The target is a phosphoesterase from Bacteria candidate phyla.

Target sequence: MKIGLISDTHDNLEACQKACEAFFDEDVKIVLHAGDFVAPFIVPVFAKARLKLIAVYGNNDGEKIYLKERFEEAGFELHSGPYELKIGERSICMMHEPRCLESLIKAGTYDLILYGHTHKVDIYEEGTLVINPGEACGYLTGKPTCAVVELDDMSGRIVEL

Starting minibinder sequence: SSERERARRRARIDRILELAKELLERVAELIKKSSGELKKRLIFLYKMVKNLIKYYDENPEEMVESDKDVRDQELMLRYMESKFDDLKEEHESQ

Predicted structure:
Amino acid sequence: MKIGLISDTHDNLEACQKACEAFFDEDVKIVLHAGDFVAPFIVPVFAKARLKLIAVYGNNDGEKIYLKERFEEAGFELHSGPYELKIGERSICMMHEPRCLESLIKAGTYDLILYGHTHKVDIYEEGTLVINPGEACGYLTGKPTCAVVELDDMSGRIVEL
Amino acid sequence: SSERERARRRARIDRILELAKELLERVAELIKKSSGELKKRLIFLYKMVKNLIKYYDENPEEMVESDKDVRDQELMLRYMESKFDDLKEEHESQ
Repeated sequence: MKIGLISDTHDNLEACQKACEAFFDEDVKIVLHAGDFVAPFIVPVFAKARLKLIAVYGNNDGEKIYLKERFEEAGFELHSGPYELKIGERSICMMHEPRCLESLIKAGTYDLILYGHTHKVDIYEEGTLVINPGEACGYLTGKPTCAVVELDDMSGRIVEL
Repeated sequence: SSERERARRRARIDRILELAKELLERVAELIKKSSGELKKRLIFLYKMVKNLIKYYDENPEEMVESDKDVRDQELMLRYMESKFDDLKEEHESQ
């Protein structure tokens, strides 16, 4: 089963649409968003693509109550980070700012740690797969990205948008 | 649902677009007077505002499908204006 990872979309709807196409081509049904949407424009884009969003707030997501209402109206989830979840048998922690990352890796509690905020792609494994999918918006780096993870073997890769 | 409701939503979106275009010009002018990290943040904001304008120009009928579409645009405009005000105040304190 594959899942999608995306972060720092900053209302770049063209990039969000390209991400949805990439996720559809991979048979992704669930997408984890590590925060910084700003406005809920992303909601109808992902809903039309028949993708489920599970997200955490980023530091630029100030209209928290309105954002949560818009996510929930679409059957999506929006949480304060760090947020823990299970998909299948995989334990996942998602956050926007990478807080206590070394301690979380050392604890060995999760199969996947997802973070955002830095706008930089980061992917490595130290007993836990750690991914920052980069900035989907592309405004800082010129390289809009997202990621796909195969939960069966915990392999991850970065997708350029 | 009615043509009259859609026309009202279009008028509100057109006003938002007008304000976004004015904001884009103000951001561009401040970029010219800025350097370093502040300039990078202003360029980031410029790209956000420009992308909103571009999306409306390319998808005008999608932007008026519901009252929620209009409210989302209003939220985004207020966010961008607030960020500009913060950055302008920071510039003036230097």

All structures here are computed, and each outcome comes from comparing predicted interfaces, not from measurement.

Binder residue E29 sits on helix 1 and has no lasting contact with the target. What does reversing its charge with E29R do?

Result: Predicted binding is about the same, so the starting sequence remains the working design. The arginine finds no steady partner either, which probably explains why the charge matters so little.

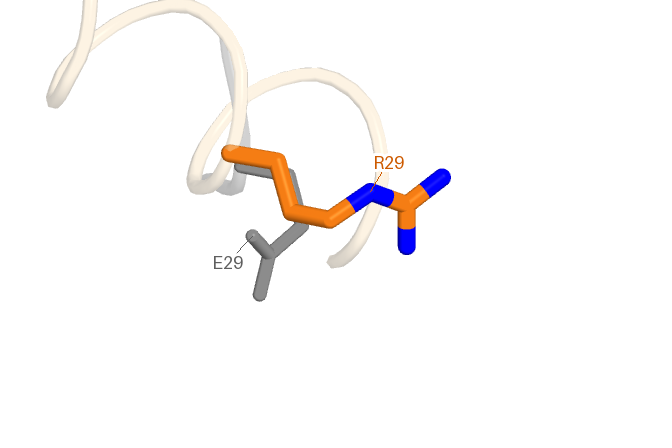
E29R, with the old side chain in gray and the new one in orange; target residues, blue in the close-ups, are too distant to appear here. Here and below, any dashes link polar atoms that lie close in one sampled model; the discussion ignores those that don't recur across predictions.

On binder helix 3, D72 rests against the target's P40 and F41, hydrogen bonds to Y66 and forms a salt bridge with R70. Can the amide of D72Q stand in for the acid?

Result: The variant is a far poorer predicted binder, and D72 stays. The complex cannot be modelled with confidence, so its new contacts are unknown. Glutamine is longer and uncharged, and it likely spoils both the spacing and the attraction to target R70.

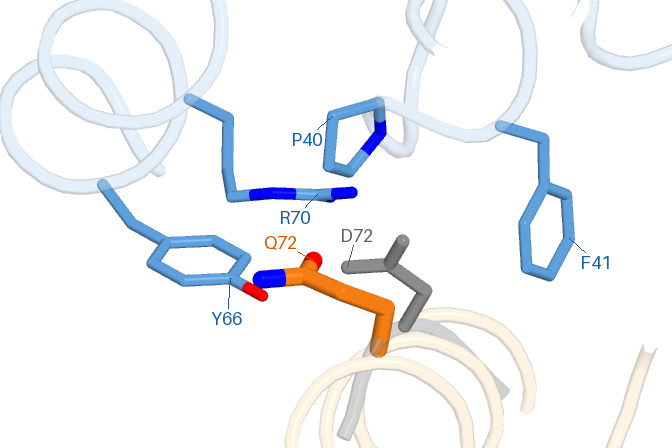
D72Q laid onto the earlier design's pose, with target P40, F41, Y66 and R70.

N51, on binder helix 2, hydrogen bonds to the target's N12 and Y139. What happens when N51S shortens it?

Result: The prediction is essentially level, and the mutation is not kept. Serine lies against target Y139 and still hydrogen bonds to it. The bond to target N12 disappears, as does a contact between binder M76 and target V38, suggesting that neither is essential.

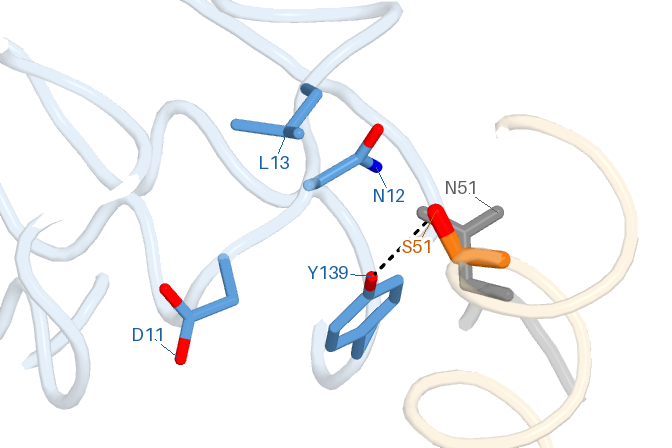
N51S beside target D11, N12, L13 and Y139.

Further along helix 2, binder K54 makes a salt bridge with target E14. Does K54R, which offers a different positive group, change anything?

Result: It is computed to be neutral, so lysine remains. Arginine forms the same salt bridge, and either side chain seems able to supply the charge.

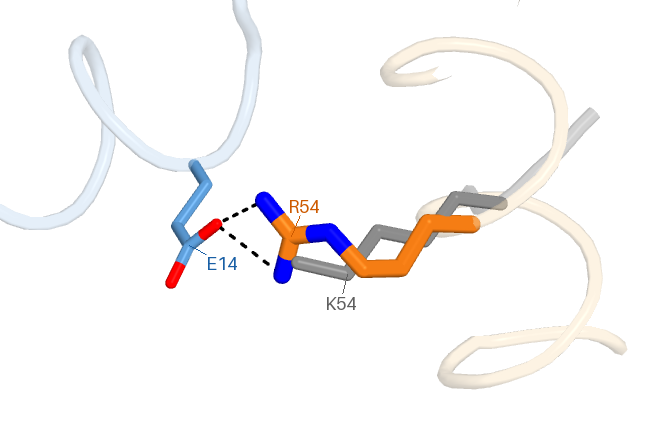
K54R with target E14.

Binder Y79, on helix 3, leans on target V38 and hydrogen bonds to target N60. What follows when Y79F removes its hydroxyl?

Result: Neither version comes out ahead in the prediction, and tyrosine is retained. Phenylalanine loses the hydrogen bond but touches both target residues, so the ring probably does most of the work.

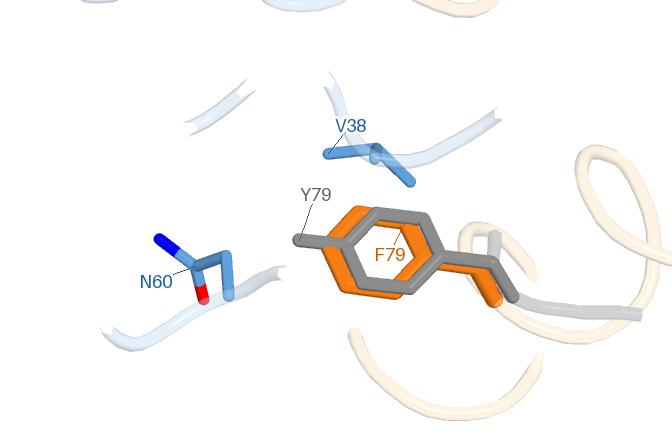
Y79F next to target V38 and N60.

L75, also on binder helix 3, nestles against the target's A39, E63 and Y66. How does an acid fare here, in L75E?

Result: The mutation is expected to hurt badly and is dropped. No reliable bound arrangement emerges. A plausible reason is that glutamate brings a negative charge close to target E63 while taking a nonpolar surface away from target A39 and Y66.

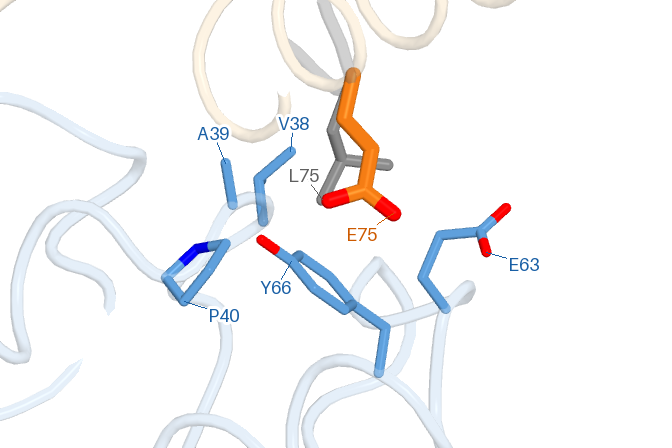
L75E superimposed on the earlier design's pose, with target V38, A39, P40, E63 and Y66.

Back on helix 2, binder N51 still bonds to target N12 and Y139. What if N51E makes it longer and negatively charged?

Result: This is computed to be unfavorable, and asparagine stays. The binder's placement is too uncertain to read contacts from. Since serine is tolerated, the trouble may be the added length, or a charge near the target's acidic D11 and E14.

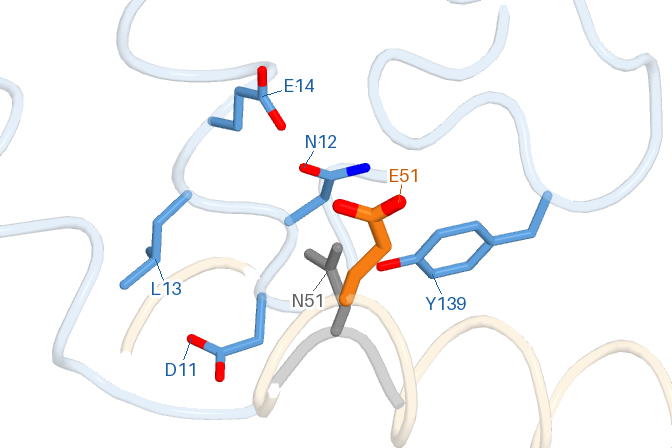
N51E among target D11, N12, L13, E14 and Y139.

Binder Q73, on helix 3, lies against the ring of target F41. What does the nonpolar replacement Q73L do?

Result: The variant comes out ahead in the prediction and becomes the working design. Leucine itself only grazes F41, but contacts shift around it. Binder M48 reaches target V38, binder M63 meets target F41, and binder E62 forms a salt bridge with target K48. Meanwhile, binder M76 loses touch with target V38 and A39. The gain may come from this resettling more than from leucine's own contact.

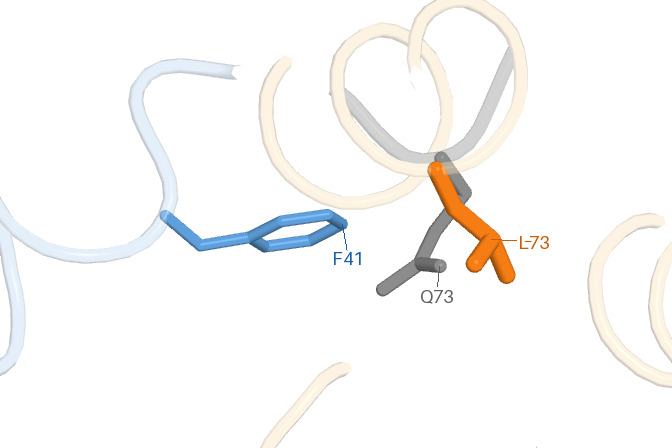
Q73L with target F41.

In the working design, binder loop residue E62 now pairs with target K48. How much does flipping its charge with E62K matter?

Result: Expected binding hardly moves, and E62 is kept. The salt bridge is gone, and lysine only brushes target Q17. Binder L75 and M76 pick up target V38, while binder M63 leaves target F41. The bridge may be worth little, as is common for exposed charge pairs, or the other shifts may offset its loss.

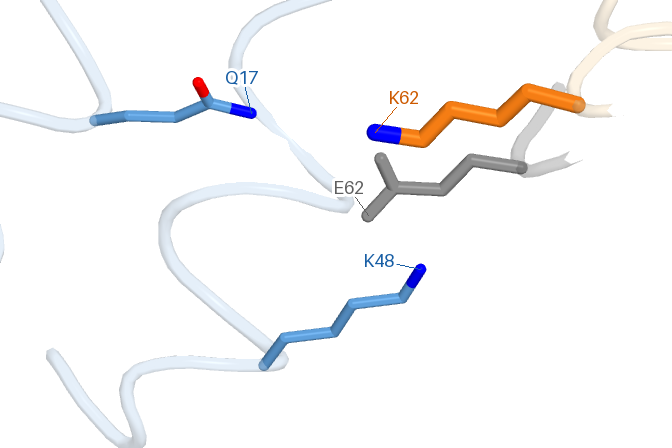
E62K near target Q17 and K48.

Binder L75 still touches target A39, E63 and Y66. What comes of L75V, which is smaller but remains nonpolar?

Result: It gives a better predicted binder and joins Q73L in the working design. Valine keeps the same partners, and binder R78 gains a salt bridge with target E63. The shorter side chain may make room for that pairing while preserving the nonpolar character that glutamate lacks.

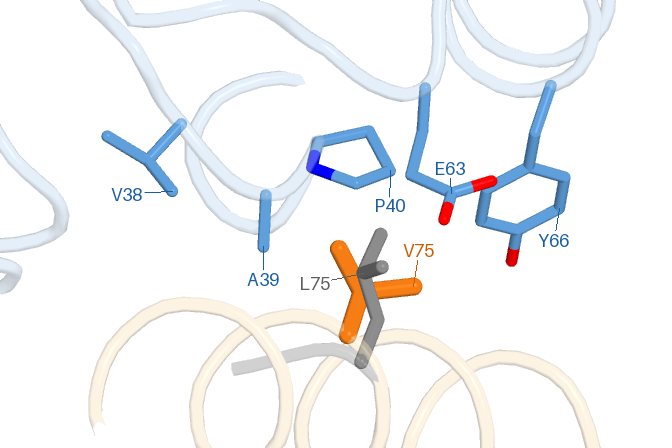
L75V surrounded by target V38, A39, P40, E63 and Y66.

F44, on binder helix 2, fits among the target's H10, H119, C137, Y139 and L140. What is the effect of adding a hydroxyl through F44Y?

Result: The variant falls behind in the prediction and is set aside. Tyrosine keeps target Y139 and L140 but loses the histidines and the cysteine. Binder M48, N51 and M63 also part from target V38, N12 and F41, respectively, although binder M76 regains V38. The hydroxyl probably stops the ring from seating as deeply.

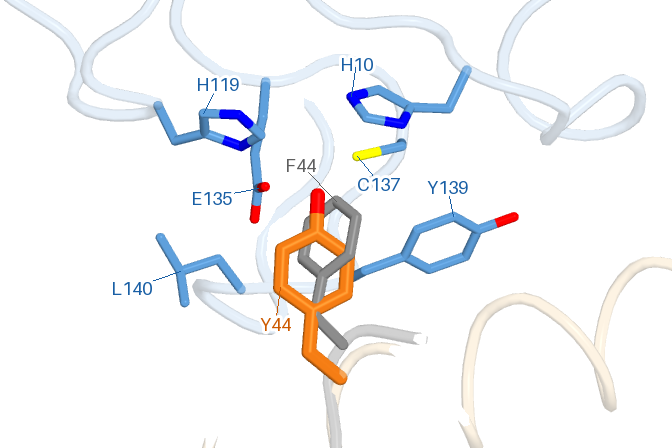
F44Y with target H10, H119, E135, C137, Y139 and L140.

A turn along the same helix, binder K47 lies against target Y139 and hydrogen bonds to its backbone. How does the charge reversal K47E play out?

Result: It is expected to hurt, so lysine stays. Glutamate still touches Y139, but the hydrogen bond is lost. The likely cause is that lysine can donate a hydrogen bond to a backbone carbonyl, whereas a carboxylate cannot.

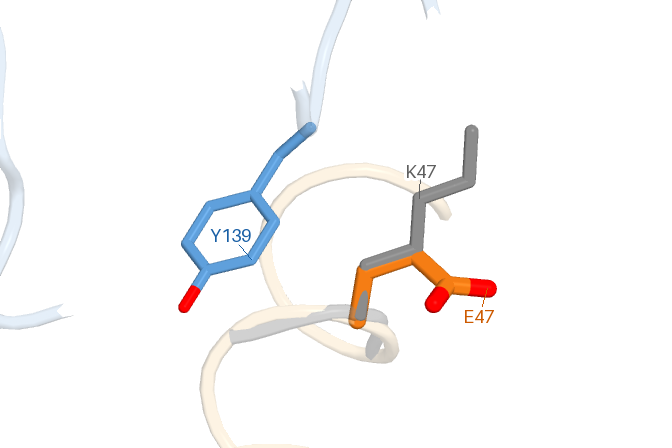
K47E alongside target Y139.

Binder D72 continues to engage target P40, F41, Y66 and R70. D72E keeps its charge and adds one methylene group, so are the acids interchangeable?

Result: The swap is computed to be strongly unfavorable and is not adopted. Glutamate retains the R70 salt bridge and touches P40, F41 and Y66, but no longer hydrogen bonds to Y66. Binder N51, L73 and V75 lose target N12, F41 and A39, respectively, while binder M76 gains target V38. Together with D72Q, this suggests that the site needs aspartate's short reach and that charge alone is not enough.

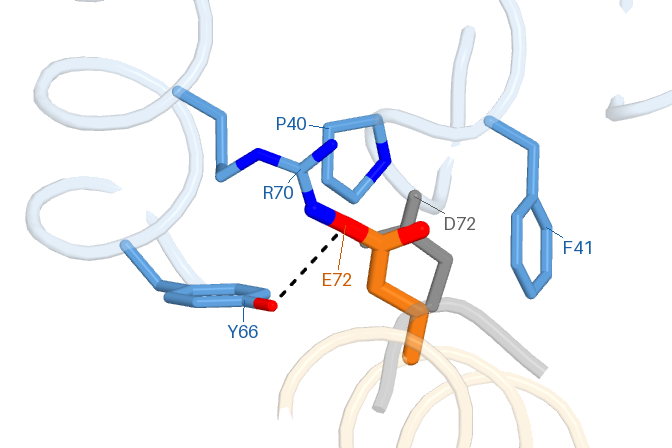
D72E against target P40, F41, Y66 and R70.

The ring of binder F44 remains in contact with target H10, H119, C137, Y139 and L140. With the target's acidic E135 nearby, what does F44R do?

Result: This variant comes out far behind in the prediction, and phenylalanine is retained. There is no trustworthy model of how it docks. As tyrosine is also disfavored, the pocket seems to prefer a plain nonpolar ring, and burying a charge there would probably be costly.

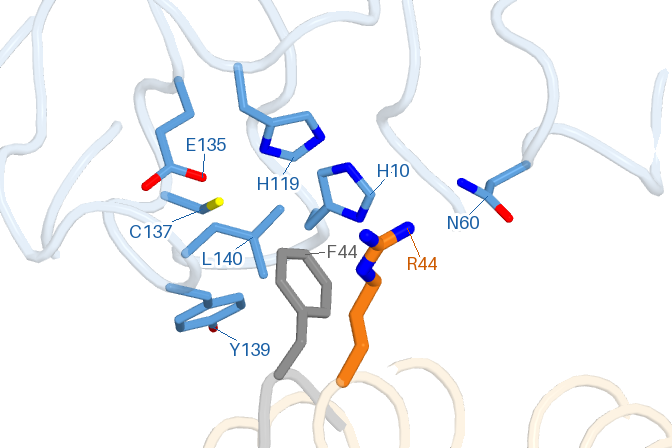
F44R amid target H10, N60, H119, E135, C137, Y139 and L140.

Binder M76, on helix 3, touches target D11 and F41 in the working design. What happens when M76W puts a bulky indole there?

Result: The mutation is expected to help greatly and enters the working design. Tryptophan keeps both partners, reaches target A39 and hydrogen bonds to D11. Binder V75 gives up A39, and binder M48 loses target V38. The indole likely suits this mixed surface because it offers a broad face to the nonpolar residues and an NH to the aspartate.

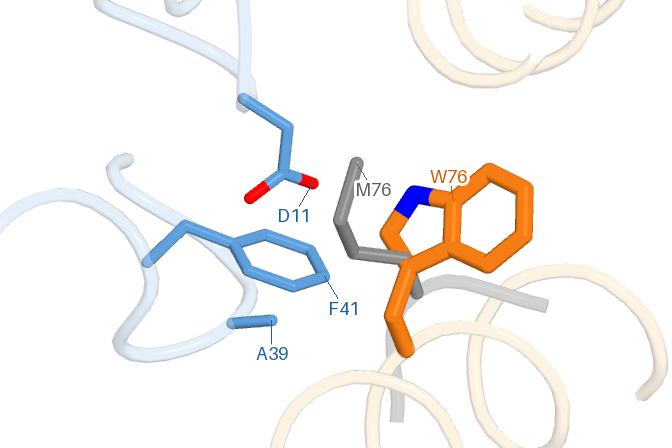
M76W with target D11, A39 and F41.

Further down helix 3, binder K83 hydrogen bonds to target N60. What does the nonpolar side chain of K83L change?

Result: The computed effect is negligible, and lysine is left in place. Leucine makes only glancing contact with N60, so the hydrogen bond appears to contribute little.

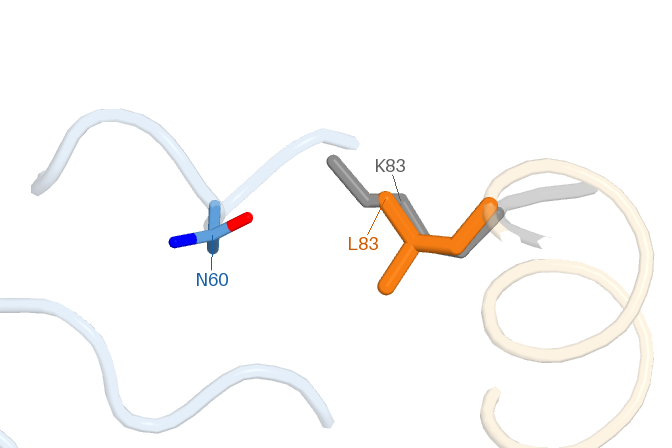
K83L beside target N60.

The best design overall carries Q73L/L75V/M76W and is a far better predicted binder than the starting sequence.

Final sequence: SSERERARRRARIDRILELAKELLERVAELIKKSSGELKKRLIFLYKMVKNLIKYYDENPEEMVESDKDVRDLEVWLRYMESKFDDLKEEHESQ

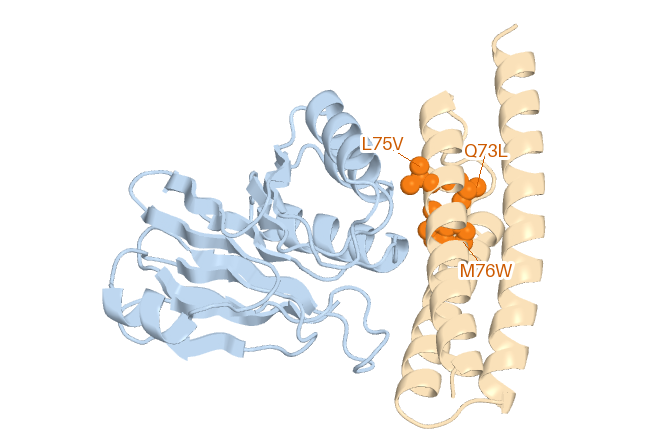
The whole final complex, with the target in pale blue, the binder in pale orange and the side chains of Q73L/L75V/M76W as orange spheres.

Against this target, the predictions favor a binder anchored through helices 2 and 3. On helix 2, they favor phenylalanine at 44, in the pocket formed by target H10, H119, C137, Y139 and L140, and lysine at 47, bonded to the Y139 backbone. Binder position 51 accepts a small, neutral polar side chain such as asparagine or serine.

On helix 3, they favor aspartate at 72 for target Y66 and R70, leucine at 73 beside target F41, and a compact nonpolar valine at 75, with binder R78 pairing with target E63. The largest predicted gain comes from tryptophan at 76, which combines nonpolar contact with a hydrogen bond to target D11.

The predictions disfavor a hydroxyl or positive charge at binder position 44, glutamate at 47, 51 or 75, and the longer glutamine or glutamate at 72. They are largely indifferent to the mutations tried at binder positions 29, 54, 62, 79 and 83, so a modelled hydrogen bond or salt bridge does not by itself mark a position as essential.